Design review of a minibinder against the Mu-like prophage FluMu protein

The target is a Mu-like prophage FluMu protein from Rhizobiaceae, or possibly one domain of it. Its site is mostly helical, with hydrophobic side chains, several acidic ones and accessible backbone groups.

Target sequence: MSTKTVKLSAPIEVNGQQVSELTFREAEVGDLMISGRFKDEMSQTIAVLASIADVPLPAFQKIKARDLKVIMAEVGDLMGNEAAAKTGD

Starting binder, 73 residues: SEEEISEEEVQRALQNYLRLMQRVVRRNGGASPELYEALRRLYRSLVRSMQRVFERDIDEEEAERAFERFLRA

Co-folded model of the target and the binder:
């Protein structure tokens, strides 16, 4: 399973521990459907990202805006990188 | 960072999100009407969120057409 790790410019607290990086796995249907629990676009996007990072949403919401920019770009890149890796088989 | 994300990087990210959704649909064995509409709403949300986060105007009508091309077939 492909993953992407993004370093945070400032740590966040997850379950009582300081976390300086988040690891995003390949999305599943359940992750994408989480967006249906929210009305506003930003909350829908953030909730899906938190789900694929396996981070509680309240904790994920503490990330810096600059880190969100990196995450949105890098998670998109995950799909391209995964395709290249599979070609090697 | 303080530097703007390039137009090419934004378009690449959007395309990769469509590929992600396409892969999820294939693993699911297709998309029910309910899943298809959920993905459409999510992609629309991603586009609008990216406009705010990257401070760029994205053609939302063109994005809608791209979604239909990628996920209809």
């Amino acid at each position: 399973m492909s993953t992407k790790t993004v370093k945070l410019s400032a740590p966040i607290e997850v379950n009582g521990q300081q976390v300086s990086e988040l690891t995003f796995r390949e999305a599943e249907v359940g992750d994408l459907m989480i967006s249906g629990r929210f009305k506003d676009e930003m909350s829908q996007t953030i909730a899906v990202l938190a789900s694929i990072a396996d981070v509680p949403l309240p904790a994920f919401q503490k990330i810096k805006a600059r880190d969100l920019k990196v995450i949105m770009a890098e998670v998109g890149d995950l799909m391209g990188n995964e395709a290249a890796a599979k070609t090697g088989d | 960072s303080e530097e703007e994300i390039s137009e090419e990087e934004v378009q690449r990210a959007l395309q990769n999100y469509l590929r992600l959704m396409q892969r999820v649909v294939r693993r699911n064995g297709g998309a029910s009407p309910e899943l298809y509409e959920a993905l459409r709403r999510l992609y629309r949300s991603l586009v609008r969120s990216m406009q705010r986060v990257f401070e760029r105007d994205i053609d939302e009508e063109e994005a809608e057409r791209a979604f239909e091309r990628f996920l209809r077939a």

Binder helix 1 meets the target around E26 to L32 and M72 to M79. Helix 2 lies against target residues from V29 to V48 and reaches K69 and M72. All structures and outcomes here are computed predictions, with no assay behind them. Each variant is made from the running best, initially the starting binder.

Variant 1. The edit is R to D at position 27, where the helix 1 arginine only grazes target E26 and A27. In the modelling it appears neutral for binding, and it is not kept. The aspartate finds no lasting partner, so the arginine's light contact probably contributes little here.

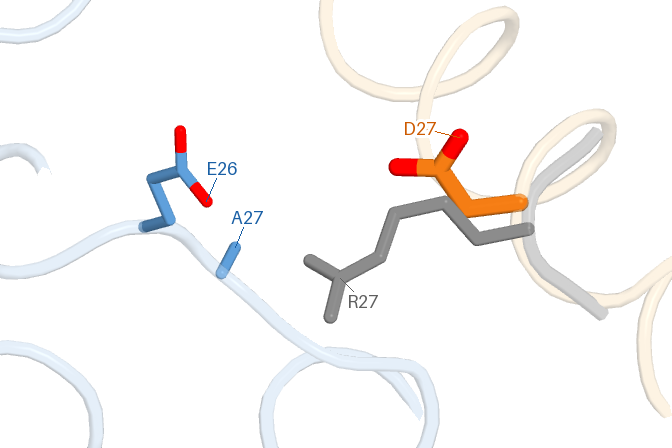
R to D at position 27, with the old side chain in gray, the new one in orange and target E26 and A27 in blue. Throughout, dashed lines are the polar contacts of just the one model drawn; the text counts only contacts that most of the models share.

Variant 2. The edit is L to W at position 39, whose leucine rests on target L32 from helix 2. Introduced into the running best, it produces a large predicted loss in binding and is dropped. No reliable pose emerges, but the indole may be too bulky for the space that leucine fills.

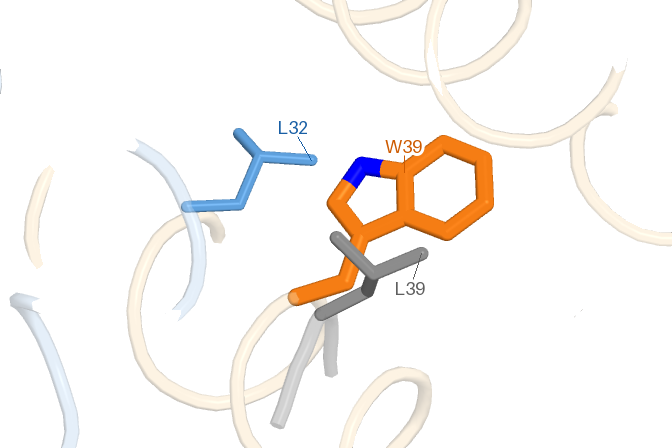
L to W at position 39, beside target L32.

Variant 3. The edit is A to M at position 38, a helix 2 residue touching target M33. Affinity is estimated to be close to that of the running best, so alanine stays. Methionine also reaches target L32, while binder L20 loses that residue and binder N28 loses target V29. These shifts may cancel.

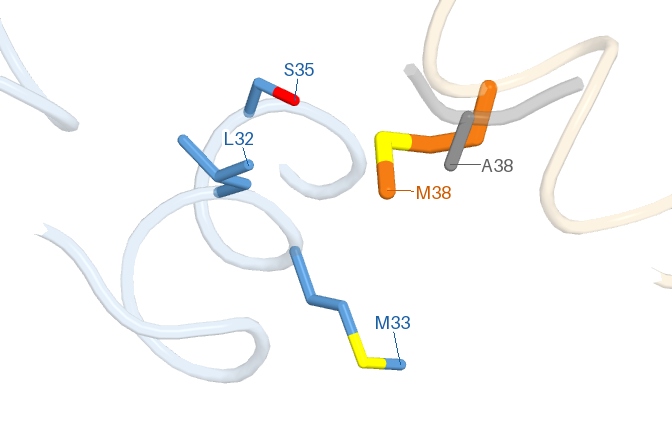
A to M at position 38, with target L32, M33 and S35.

Variant 4. The edit is A to M at position 13 in helix 1, where alanine brushes target G76. For the modelled complex this is an affinity-neutral change, and it is set aside. Methionine lies against target A73, but binder L20 leaves target L32 and binder S45 changes hydrogen-bond partners, apparently for no net benefit.

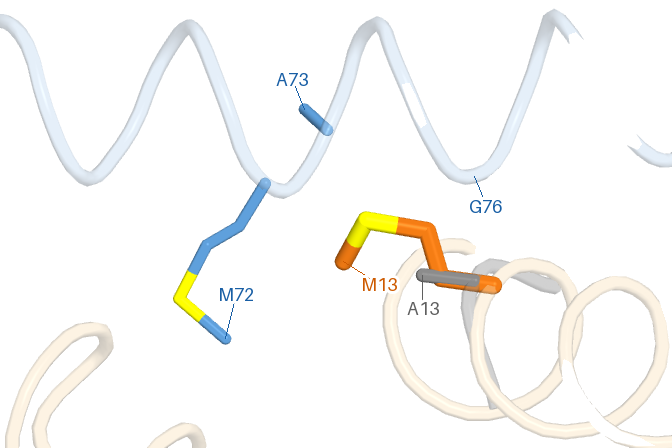
A to M at position 13, with target M72, A73 and G76.

Variant 5. Four edits come together: Y to S at position 17, R to L at 23, R to D at 52 and V to P at 53. On helix 1, Y17 hydrogen-bonds to the target's M72 backbone and touches its G76, while R23 pairs with target E26 and bonds to the M79 backbone. On helix 2, R52 meets target M42, and V53 meets target K69 and M72. The prediction suggests far poorer binding, and none is kept. The pose is uncertain. Lost contacts and a proline within a helix are plausible causes, but no single edit can be blamed.

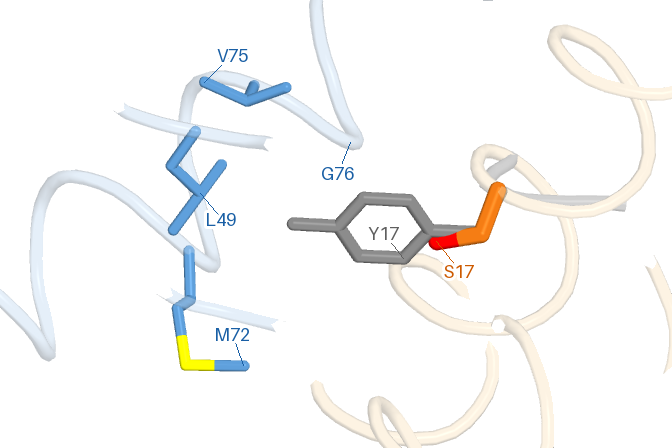
Y to S at position 17, overlaid on the earlier design's pose, with target L49, M72, V75 and G76.

Variant 6. The edit is L to I at position 39, again replacing the leucine against target L32. It appears neutral in the calculation, and leucine stays. Isoleucine preserves that contact, while binder R41 gains target G36 and binder R23 loses its salt bridge. Set beside tryptophan, this suggests the position tolerates a new shape at the same size.

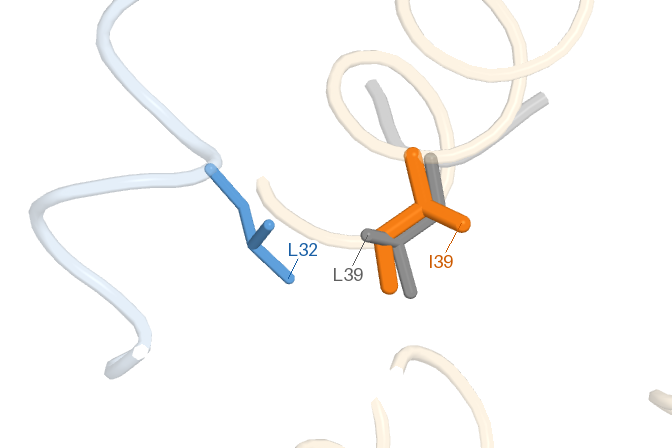
L to I at position 39, beside target L32.

Variant 7. The edit is V to F at position 24, where the helix 1 valine sits against target V29 and L32. It produces a predicted loss in binding and is dropped. The binder cannot be placed with confidence, though an aromatic ring may crowd this stretch of the target.

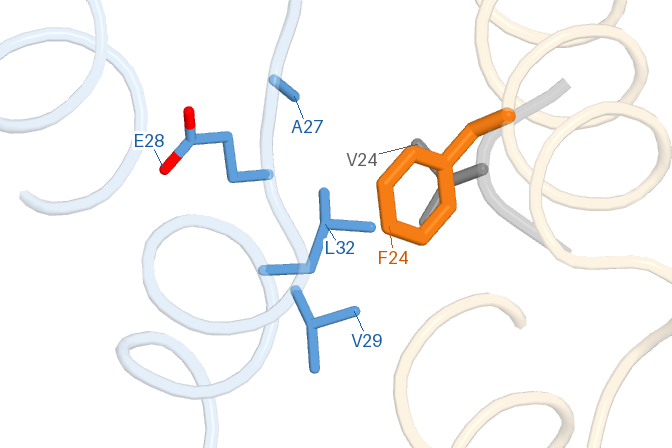
V to F at position 24, with target A27, E28, V29 and L32.

Variant 8. The edit is Y to W at position 17, whose tyrosine touches target G76 and bonds to the M72 backbone. Affinity is estimated to be higher, and this becomes the running best. Tryptophan keeps the hydrogen bond and trades G76 for target L49 and V75. Its larger ring probably buries more hydrophobic surface, outweighing the hydrogen bond that binder N16 loses to target G76.

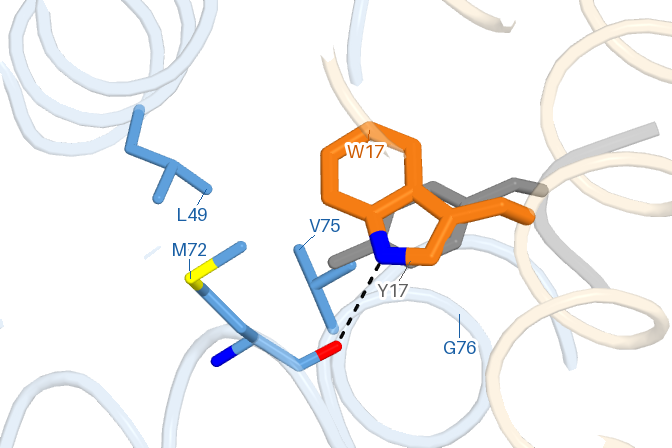
Y to W at position 17, with target L49, M72, V75 and G76.

Variant 9. The edit is S to E at position 49 in helix 2. The serine lies against target M42 and T45 and hydrogen-bonds to T45 and the E41 backbone. In the modelled complex the change reduces affinity, so serine stays. Glutamate keeps the packing and adds target M72 but makes neither hydrogen bond, probably leaving a charge poorly satisfied among methionines.

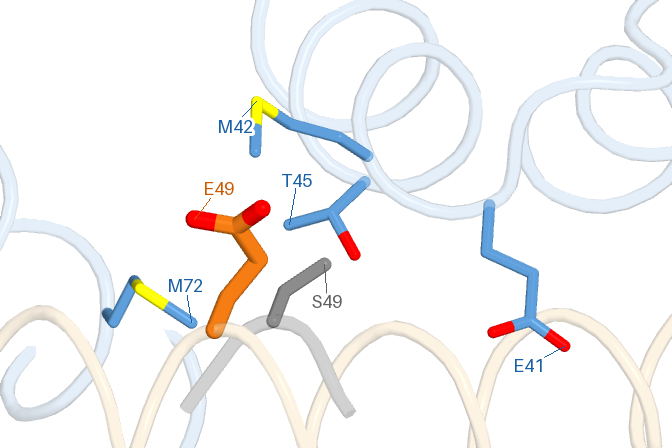
S to E at position 49, with target E41, M42, T45 and M72.

Variant 10. The edit is S to A at position 45 in helix 2, where serine hydrogen-bonds to target Q44, T45 and the E41 backbone. The prediction suggests better binding, and the edit joins W17 in the running best. Alanine gives up those bonds but still rests on target E41 and Q44. Binder I5, W17 and F54 gain contacts with target K69, G76 and M72, respectively. Alanine's helix preference and easier burial may be worth more than the hydroxyl's bonds.

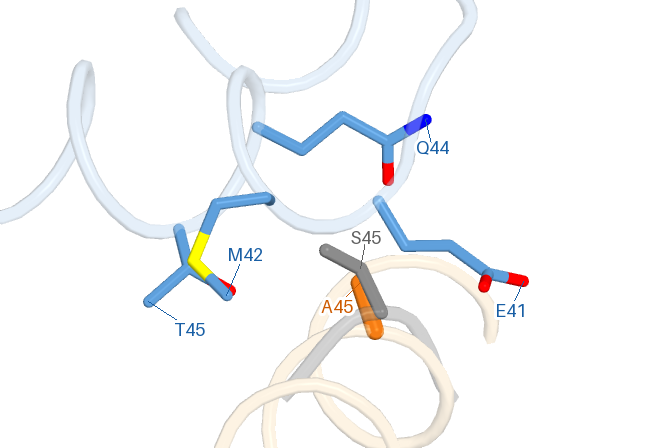
S to A at position 45, with target E41, M42, Q44 and T45.

Variant 11. The edit is S to I at position 49, replacing the serine bonded to target E41 and T45. In the modelling it appears to compromise binding severely, and it is dropped. Isoleucine touches target E41, M42 and M72 without hydrogen bonds, while binder L46 loses target T45 and binder R52 and V53 lose target M42. As with glutamate, the missing hydroxyl and added bulk are likely causes.

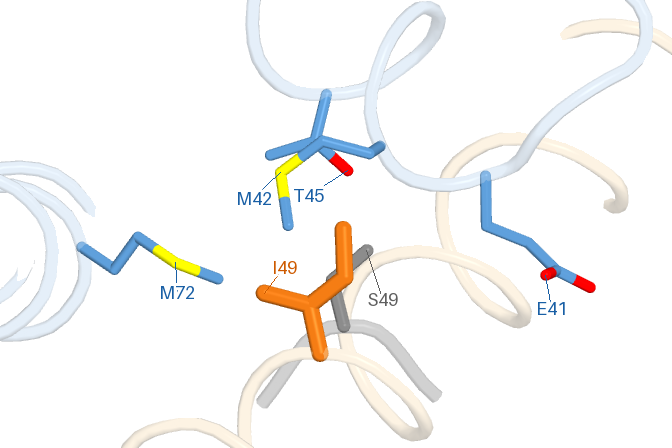
S to I at position 49, with target E41, M42, T45 and M72.

Variant 12. Helix 2 takes four edits: A to V at position 38, L to F at 39, L to E at 42 and F to L at 54. A38 touches target M33, and L39 touches target L32. L42 sits on target L32, S35 and V48, and F54 on target K69, M72 and A73. Together the edits produce a large predicted loss in binding and are discarded. There is no dependable pose. A buried charge at 42 and extra bulk at 39 are plausible causes, though neither is isolated.

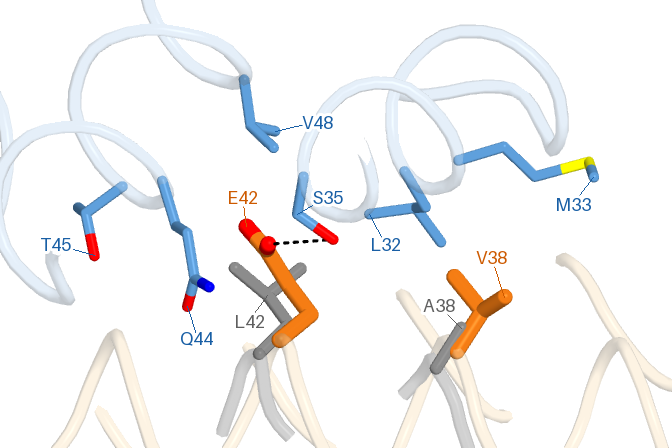
L to E at position 42 and A to V at position 38, with target L32, M33, S35, Q44, T45 and V48.

Variant 13. The edit is V to A at position 24, whose valine now contacts target A27, E28, V29 and L32. Estimated affinity is higher than that of the running best, and the edit is carried forward. Alanine touches only target E28, and some packing elsewhere disappears, so the contacts do not explain the gain. Taken with phenylalanine, it suggests that room here is limited.

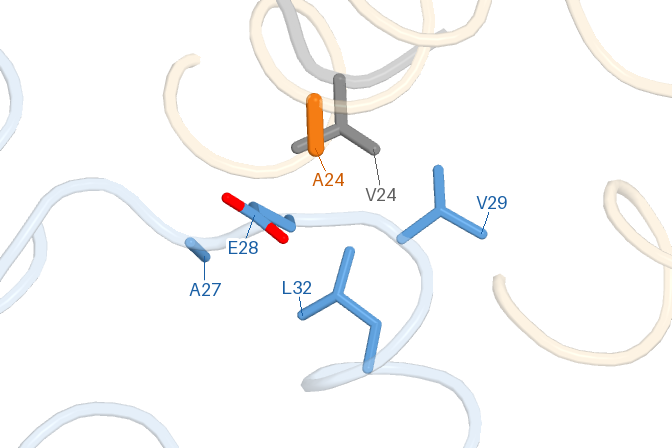
V to A at position 24, with target A27, E28, V29 and L32.

Variant 14. The edit is E to Q at position 3 in the binder's N-terminal loop, where glutamate skims target K69. The computed change is affinity-neutral and is not kept. Glutamine hydrogen-bonds to K69 through its own backbone, which probably needs no particular side chain.

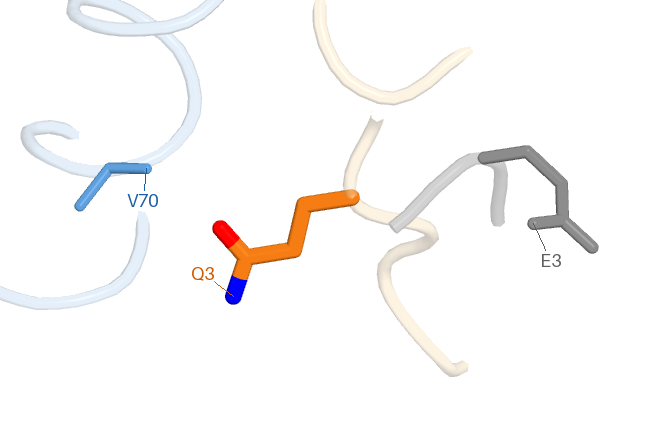
E to Q at position 3, with the old binder overlaid on the new pose and target V70 drawn.

Variant 15. The edit is E to V at position 2, a loop residue with no stable target contact. The prediction suggests essentially unchanged binding, so glutamate stays. Valine reaches target V70, but a small contact from a presumably mobile terminus may be worth little.

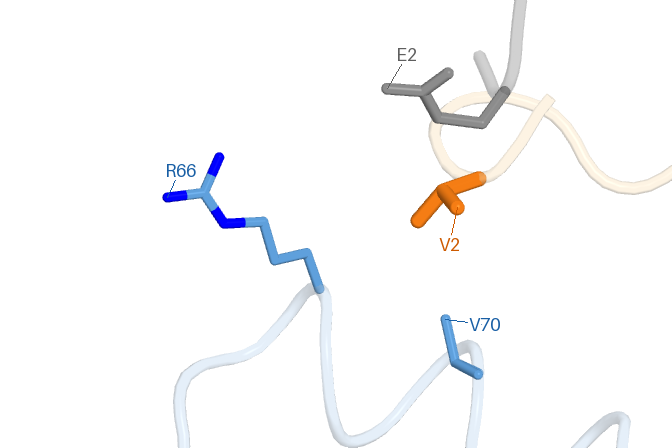
E to V at position 2, with target R66 and V70.

Variant 16. The edits are M to I at position 21 and N to Q at 28 in helix 1, with L to I at 46 and S to T at 49 in helix 2. M21 grazes target L32, N28 rests on target V29, L46 brushes target T45 and M72, and S49 bonds to target E41 and T45. In the modelling the set appears to boost binding, and all four are kept. I21 now settles against target L32, while Q28 and I46 retain their predecessors' contacts. T49 preserves both hydrogen bonds and adds target M72. Extra packing with the hydroxyl intact may explain the gain, but no edit earns the credit alone.

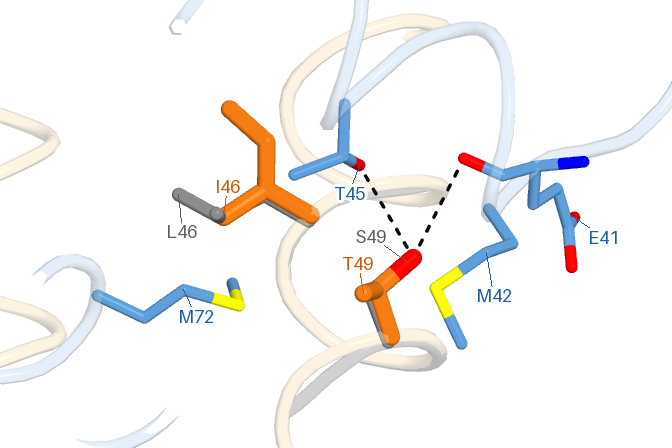
S to T at position 49 and L to I at position 46, with target E41, M42, T45 and M72.

The overall best is variant 16, carrying W17, I21, A24, Q28, A45, I46 and T49. It is predicted to bind far better than the start, with a confidently modelled interface.

Final sequence: SEEEISEEEVQRALQNWLRLIQRAVRRQGGASPELYEALRRLYRAIVRTMQRVFERDIDEEEAERAFERFLRA

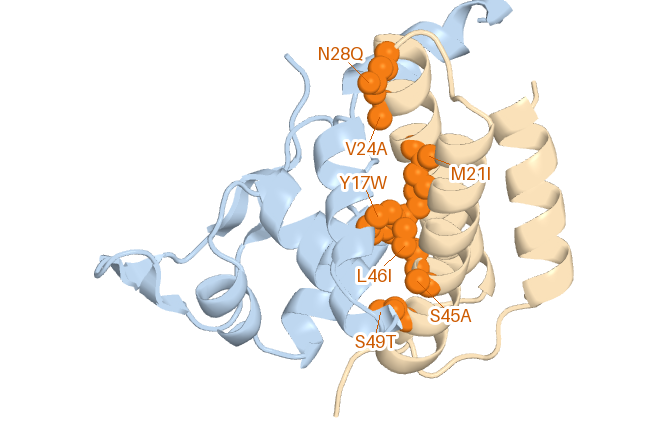
The final complex, with the target in pale blue, the binder in pale orange and side chains that differ from the start as orange spheres.

On binder helix 1, the predictions favor tryptophan at 17, reaching target L49 and V75 while bonding to the M72 backbone, and a small residue at 24. On helix 2 they favor alanine at 45, a leucine-sized side chain at 39, and serine or threonine at 49 to bond with target E41 and T45. Hydrophobic binder residues 42, 53 and 54 also line the interface, and arginines pair with target E26 and E41, although the one at 27 seems dispensable in the starting design. The predictions disfavor large aromatics at 24 and 39, bulkier side chains lacking a hydroxyl at 49 and, less certainly, charge at 42 or proline at 53.